Target, a DNA mismatch repair protein MutS-like N-terminal domain-containing protein from Rotaria sp. Silwood1: MNIDDEEILNESTNILKNDITSTVDTDFYLAYKKLPNKTAVTIRLFERNDYYTCHGDDALFIARELLHSTNALKYWKTSDGNKPLETIYVSNKQFENILRKLLLIKQYRVEIWKKTQKLSNDWTLAYHVSSIESS

Starting design, a 77-residue minibinder: SDDFDSDEDSIIEALFRLYMRFRDNGVRPSEEDFRALARRISRASGEERSEAIQLLRILLRNAGINSEAFLERYLGL

Structure prediction before any mutation:
């Protein structure tokens, strides 16, 4: 294994975590790819047991624009061989801070997606809040 | 319990839980739920209180509730 490869090194911890998670989360990635289009000022959070996740461009936005650091980014292995899916794990404590920044400062729309049933691999838009009245 | 007075939740999270309960059930939160939330907001520090009020206004609007009437009735604003 080449430790000198920056992408491989940066992803080694994330790949091991993502390999375990992606074995369970392959169905999520397929569902994620099928989500309807959204505006660039919409952030999607996906409800998990006692936390949320955020993915893709939304995760990059949160890391760069709200957290001002990429340290929170994790990468899930994708089932189709494309680049790993950017992922941020959002604790309940971070959820408050992220909502505050998105709604009060950035004036974004926030969507919260939930599984339709506890054992389902189907996701539905459970809640949405827009800070902008005329949207 | 799902009580909005929970010490484990922040005020911001409690506000969002209130909104989610309203959306899930289609039933306006009870007078008691609103009073409990108002007490928490009144006890908050100045910045936290101000942000909580701003977020509450946003959530009420998204729930179709007259935010000005609510703020006057329960928070004296």
């Amino acid at each position: 294994m080449n430790i000198d490869d920056e992408e491989i090194l940066n992803e080694s911890t994330n790949i091991l975590k993502n390999d375990i998670t992606s074995t369970v989360d392959t169905d999520f990635y397929l569902a994620y790819k099928k989500l309807p289009n959204k505006t660039a000022v919409t952030i999607r959070l996906f409800e998990r047991n006692d936390y949320y996740t955020c993915h893709g461009d939304d995760a990059l936005f949160i890391a760069r624009e709200l957290l001002h650091s990429t340290n929170a980014l994790k990468y899930w292995k994708t089932s189709d061989g494309n680049k790993p899916l950017e992922t941020i794990y959002v604790s309940n404590k971070q959820f408050e801070n992220i909502l505050r920044k998105l709604l009060l400062i950035k004036q974004y729309r926030v969507e919260i997606w939930k599984k339709t049933q506890k054992l389902s691999n189907d996701w539905t838009l459970a809640y949405h809040v827009s800070s902008i009245e005329s949207s | 319990s799902d009580d909005f007075d929970s010490d484990e939740d922040s005020i911001i999270e409690a506000l969002f839980r209130l909104y989610m309960r309203f959306r899930d059930n289609g039933v306006r939160p009870s007078e008691e739920d609103f009073r409990a939330l108002a007490r928490r907001i009144s006890r908050a520090s100045g910045e936290e209180r101000s942000e909580a009020i701003q977020l509450l206004r946003i959530l009420l609007r998204n729930a179709g509730i007259n935010s000005e009437a609510f703020l006057e009735r329960y928070l004296g604003l």

The target site combines a helical face (F95, E96, L99, R100, L103, L104) with strand residues (E47, Y52, I112, K114, A126 to S130) and a loop at S131. The binder meets it mainly with helices 1 and 3. Below, E47, Y52 and all residues numbered above 77 are the target's, and the rest are the binder's. Plausible as they may seem, all structures and binding effects here are computed, not measured.

## Variant 1: S10->A + I12->F + E13->M

Loop residue S10 hydrogen-bonds to target E96. In helix 1, I12 rests against E96 and E13 has no steady partner. The variant ranks better and becomes the running best. F12 extends across E96, L99, R100 and L104, while M13 meets F95 and E96. Added nonpolar burial probably outweighs the lost hydrogen bond, though no replacement is tested alone.

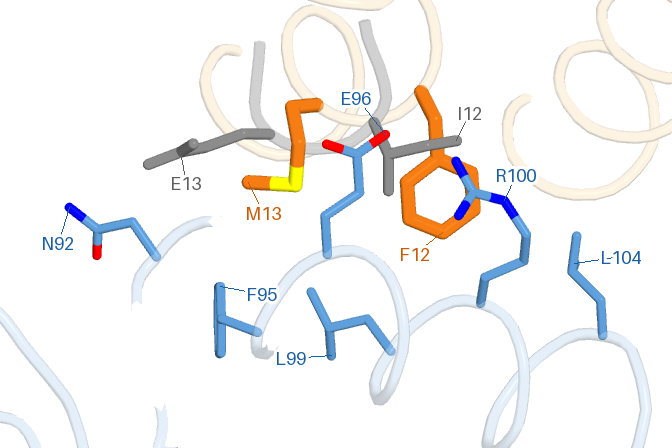
I12->F and E13->M near target F95, E96, L99, R100 and L104, with old side chains gray, new ones orange and target residues blue. Only one of the repeated predictions is pictured each time, with dashes for its possible hydrogen bonds; the description keeps to bonds found in a majority of the models.

## Variant 2: Y19->F + L55->P

Y19 in helix 1 touches V129 and hydrogen-bonds to the H128 backbone, while L55 in helix 3 grazes L103 and L104. Predicted binding is greatly reduced, with no reliable placement of the binder. Phenylalanine lacks the bonding hydroxyl, and proline may disrupt helix 3.

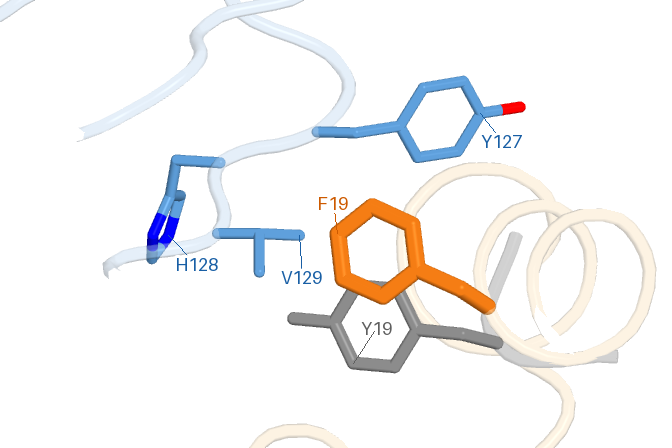
Y19->F by target Y127, H128 and V129, overlaid on the earlier pose.

## Variant 3: F12->L + F16->I + M20->R

Along helix 1, F12 covers the target helix, F16 contacts F95, L99, I112 and V129, and M20 touches Y127. This combination ranks far worse. L12 keeps only R100, I16 leaves the strands for E96, L99 and R100, and R20 turns toward Y52, N92, F95 and E96. The smaller side chains at 12 and 16 likely fill the site poorly.

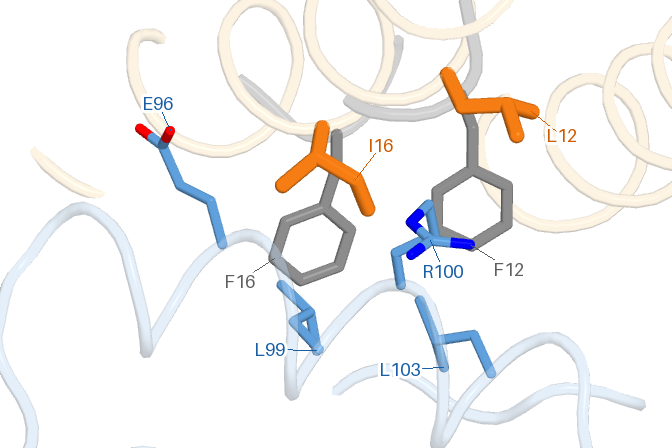
F16->I and F12->L near target E96, L99, R100 and L103, with the old binder overlaid on the new pose.

## Variant 4: F16->Y + L59->W

F16 sits in the nonpolar patch between target helix and strands, and L59 in helix 3 leans on V129. The pair is predicted to be very harmful, leaving no trustworthy pose. A buried hydroxyl at 16 or crowding at 59 could be responsible.

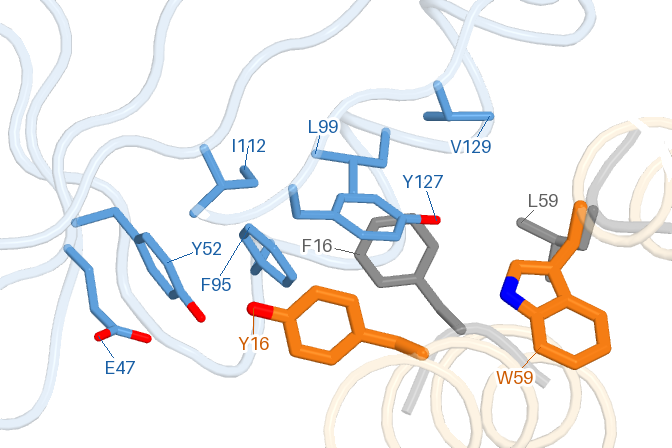
F16->Y and L59->W near target F95, L99, I112, Y127 and V129.

## Variant 5: A10->S + M20->R + D24->E

A10 only brushes E96. M20 touches Y127, as does helix 1 neighbor D24, which also hydrogen-bonds to it and forms a salt bridge with K114. Predicted binding is improved, making this the running best. S10 regains its bond to E96 and R20 lies against Y127. E24 keeps the salt bridge and reaches A126, despite approaching the like-charged E47. The credit cannot be divided, but R20 alone seems unlikely to explain variant 3.

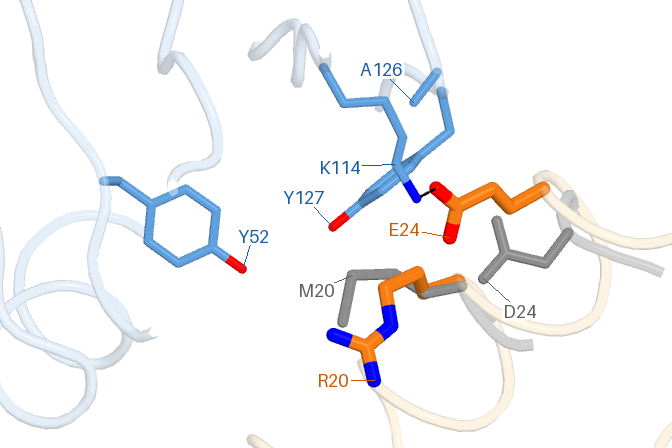
D24->E and M20->R near target Y52, K114, A126 and Y127.

## Variant 6: F12->S + R23->H + I58->R

F12 spans E96 to L104, R23 in helix 1 skims A126 to H128, and I58 in helix 3 contacts L103 and S131. The result ranks far worse, and the binder shifts. S12 hydrogen-bonds to E96 and R100, R58 bonds to the L104 backbone, and H23 moves to I132. Polar contacts apparently make a poor substitute for nonpolar packing here.

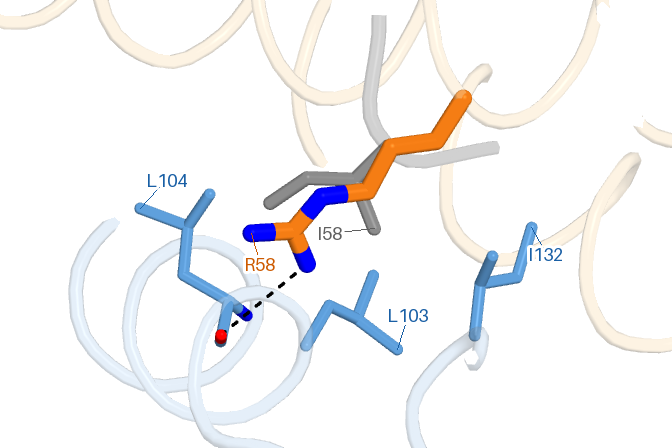
I58->R near target L103, L104 and I132, with the old binder overlaid on the new pose.

## Variant 7: F12->R + L59->V + R61->V

F12 lies beside R100 and L59 against V129. R61 in helix 3 bonds to the S130 and S131 backbone and touches I132 and E133. Predicted binding drops sharply, and no convincing complex emerges. R12 would put positive charge near R100, while both valines shorten the reach of helix 3.

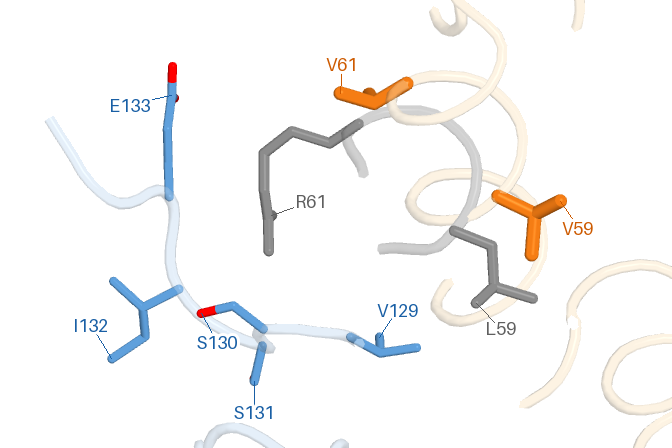
R61->V and L59->V near target V129 to E133, overlaid on the earlier pose.

## Variant 8: R20->N + E51->K + L55->M

R20 rests on Y127, and L55 grazes the target helix. E51 in helix 3 forms a salt bridge with R100 and touches L104. These replacements are predicted to be very harmful. N20 gains a hydrogen bond to Y127 and M55 meets L103, but K51 faces R100 with like charge, the likeliest cost.

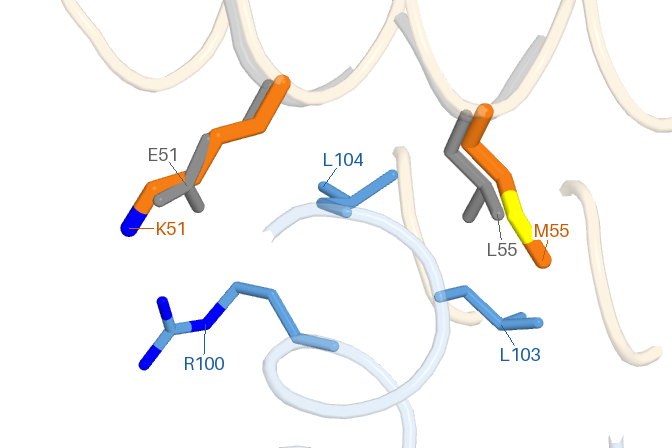
E51->K and L55->M near target R100, L103 and L104.

## Variant 9: F16->W + Y74->N

F16 now contacts F95, L99, Y127 and V129, while Y74 in helix 4 has no lasting target contact. This variant ranks better and takes over as the running best. W16 keeps those partners, adds L103 and I112, and hydrogen-bonds to Y127, although Y19 loses its bond to H128. The larger indole probably fills the patch more completely. N74 stays off the interface, but an indirect contribution remains possible.

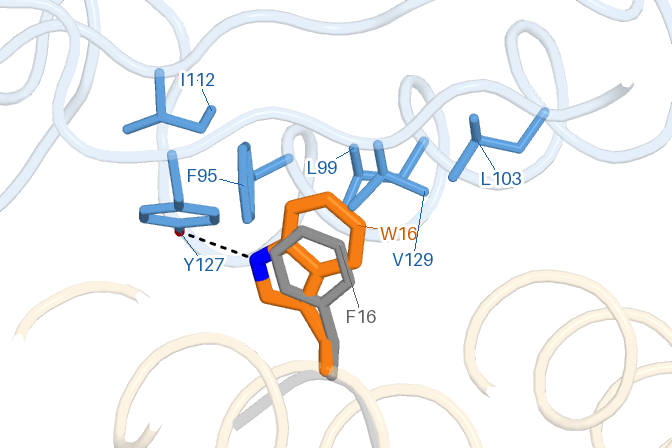
F16->W among target F95, L99, L103, I112, Y127 and V129.

## Variant 10: F12->G + R23->K + E24->Q

F12 covers the target helix, R23 and E24 touch Y127, and E24 pairs with K114. Predicted binding is much reduced. K23 keeps Y127, and Q24 trades the salt bridge for a hydrogen bond to E47. G12 makes no steady contact, and S10, M13 and W16 each lose a partner, suggesting that the F12 ring steadies this region.

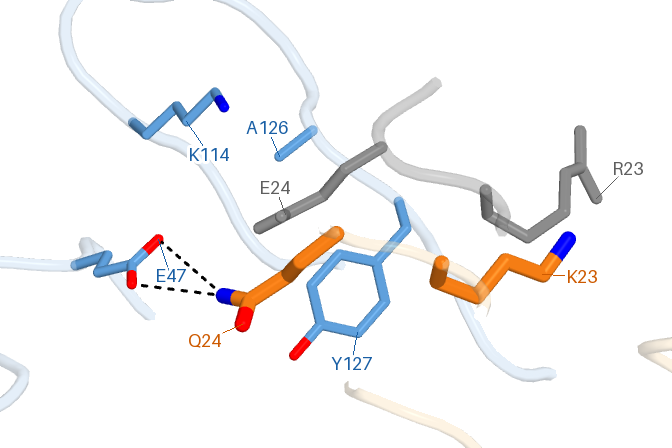
E24->Q and R23->K near target E47, K114, A126 and Y127.

## Variant 11: R20->F + E24->R

Both old residues contact Y127, and E24 sits between target K114 and E47. The variant ranks worse. F20 stays on Y127, while R24 pairs with E47 but leaves Y127 and comes close to the positive K114. Reversing the charge seems to exchange one repulsion for another while giving up packing.

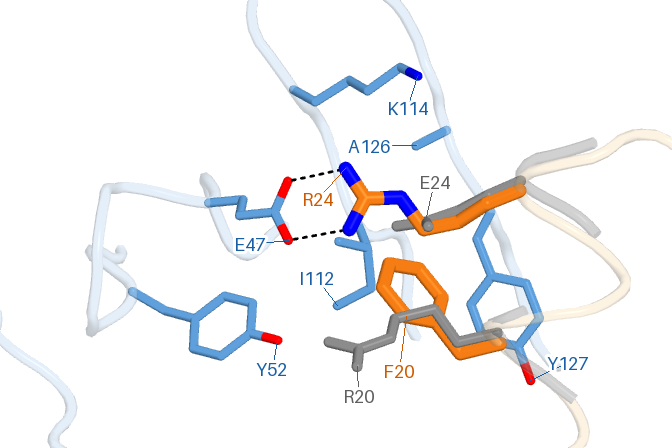
E24->R and R20->F near target E47, Y52, K114 and Y127.

## Variant 12: S10->F + F12->Y + R20->H

S10 bonds to E96, F12 lies alongside it, and R20 touches Y127. The set is predicted to be very harmful, and the binder's position becomes uncertain. F10 cannot make the serine's hydrogen bond and Y12 may bury a hydroxyl, but no contacts are available to settle the cause.

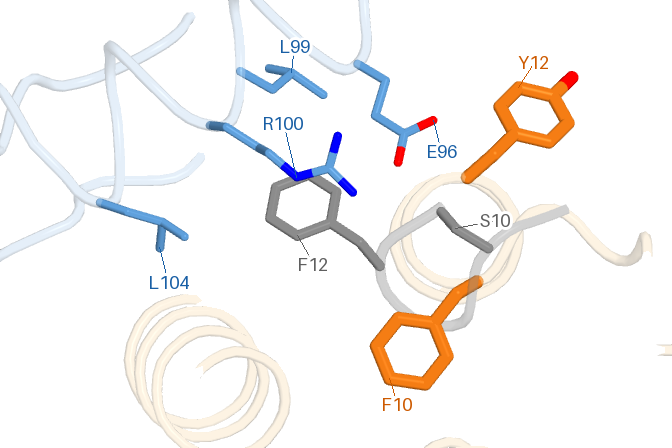
F12->Y and S10->F near target E96, L99, R100 and L104, overlaid on the earlier pose.

## Variant 13: Y19->N + E51->L + Q54->Y

Y19 touches V129, E51 pairs with R100, and Q54 in helix 3 meets L104. Together the replacements rank far worse. N19 switches to Y127, L51 contacts R100 and L104 without a salt bridge, and Y54 hardly reaches the target. F12 also loses L104 and W16 loses L103, so the hold on the target helix probably loosens.

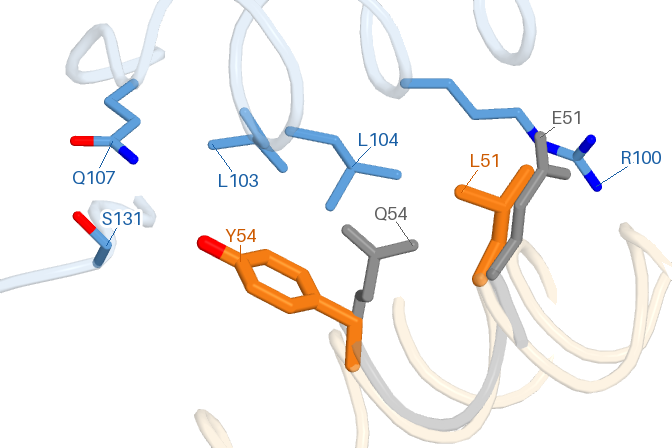
E51->L and Q54->Y near target R100, L103, L104, Q107 and S131.

## Variant 14: E24->P + E51->K + I58->T

E24 and E51 form salt bridges with K114 and R100 respectively, and I58 contacts L103 and S131. Predicted binding falls steeply. P24 has no stable partner, K51 again confronts R100, and T58 only skims the surface. Losing the charge pairs and the packing at 58 could each contribute.

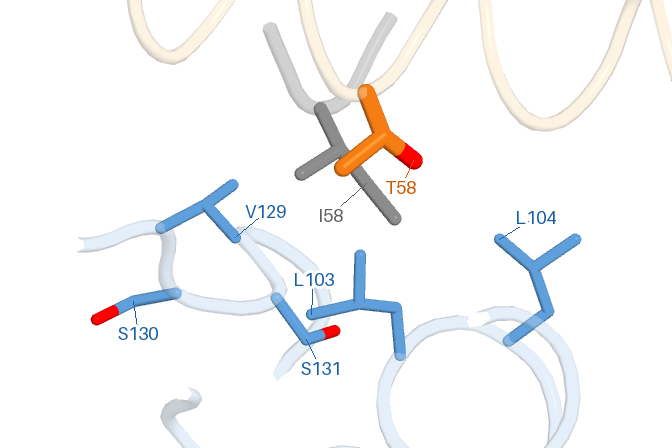
I58->T near target L103, L104 and V129 to S131.

## Variant 15: R20->L + E51->D + N62->F

R20 lies on Y127 and E51 pairs with R100. N62 in helix 3 touches V129 and hydrogen-bonds to the S130 backbone. This one ranks far worse, without a dependable pose. Aspartate may be too short for R100, and a phenyl ring cannot make the backbone bond.

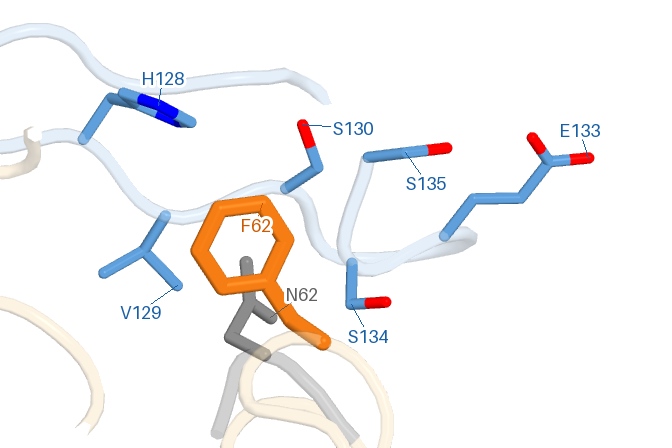
N62->F near target H128 to S130 and E133 to S135, overlaid on the earlier pose.

## Variant 16: E24->D + R61->Y + N62->F

E24 pairs with K114, R61 now just brushes S131, and N62 bonds to S130. The combination is predicted to be very harmful. D24 keeps K114 and bonds to Y127, Y61 meets I132, and F62 retains only V129. Both W16 and I58 lose L103, perhaps because the new rings displace helix 3.

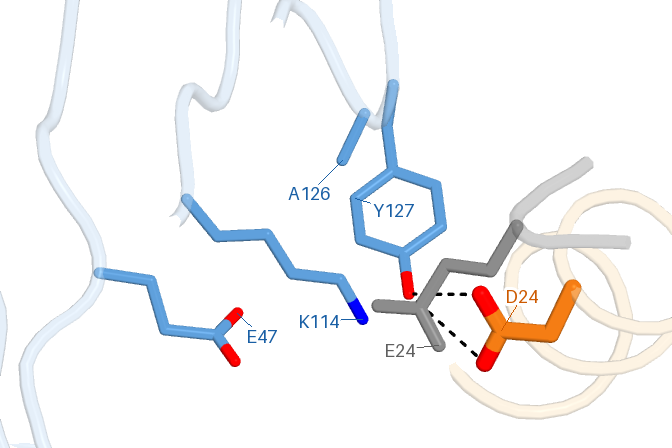
E24->D near target E47, K114, A126 and Y127.

## Variant 17: E24->D + E51->Q

Besides their salt bridges, E24 touches Y127 and E51 touches L104. Predicted binding is reduced. D24 holds K114 but leaves Y127, Q51 offers R100 a neutral hydrogen bond, and W16 loses L103. Length at 24 and charge at 51 may both matter. The milder loss than in variant 16 suggests that the rings at 61 and 62 added to the damage there.

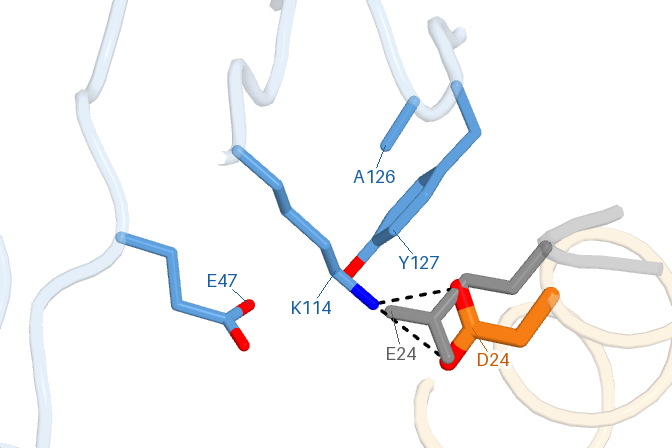
E24->D beside target E47, K114, A126 and Y127.

## Variant 18: E51->Y + L59->Y + R61->F

E51 pairs with R100, L59 leans on V129, and R61 grazes S131. The variant ranks far worse. Y51 contacts R100 and L104, Y59 stays on V129, and F61 finds no steady partner. The salt bridge is gone, F12 loses R100 and L104, and W16 loses L103, so the added bulk may pry helix 1 from its seat.

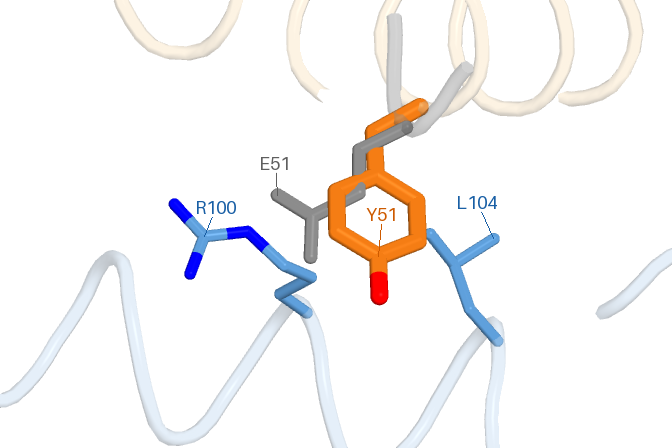
E51->Y near target R100 and L104.

## The overall best

Variant 9, which also carries the replacements from variants 1 and 5, ranks far better than the start and has a confidently predicted interface. Its net changes are I12->F + E13->M + F16->W + M20->R + D24->E + Y74->N.

Final design: SDDFDSDEDSIFMALWRLYRRFRENGVRPSEEDFRALARRISRASGEERSEAIQLLRILLRNAGINSEAFLERNLGL

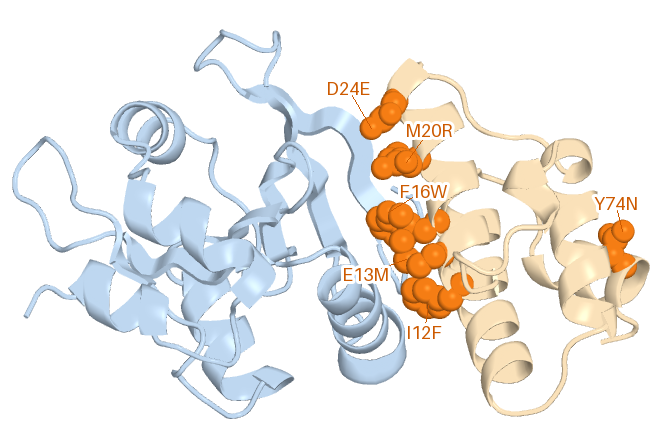
The final complex, with target pale blue, binder pale orange and side chains that differ from the start as orange spheres.

The predictions favor an aromatic core on binder helix 1: phenylalanine at 12 across the target helix, methionine at 13 beside F95, and tryptophan at 16 bridging L99 and L103 to I112, Y127 and V129. Around it, they favor glutamates at 24 and 51 facing target K114 and R100, and long arginine side chains at 20 and 23 against Y127. Y19, I58 and L59 supply packing around L103 and V129, while small polar S10 and N62 bond to E96 and the S130 backbone.

They disfavor smaller or more polar residues at 12, isoleucine or tyrosine at 16, loss of negative charge at 24 or 51, proline in the contact helices, and new aromatic bulk along helix 3. Because every replacement came with others, these preferences are inferences from combinations.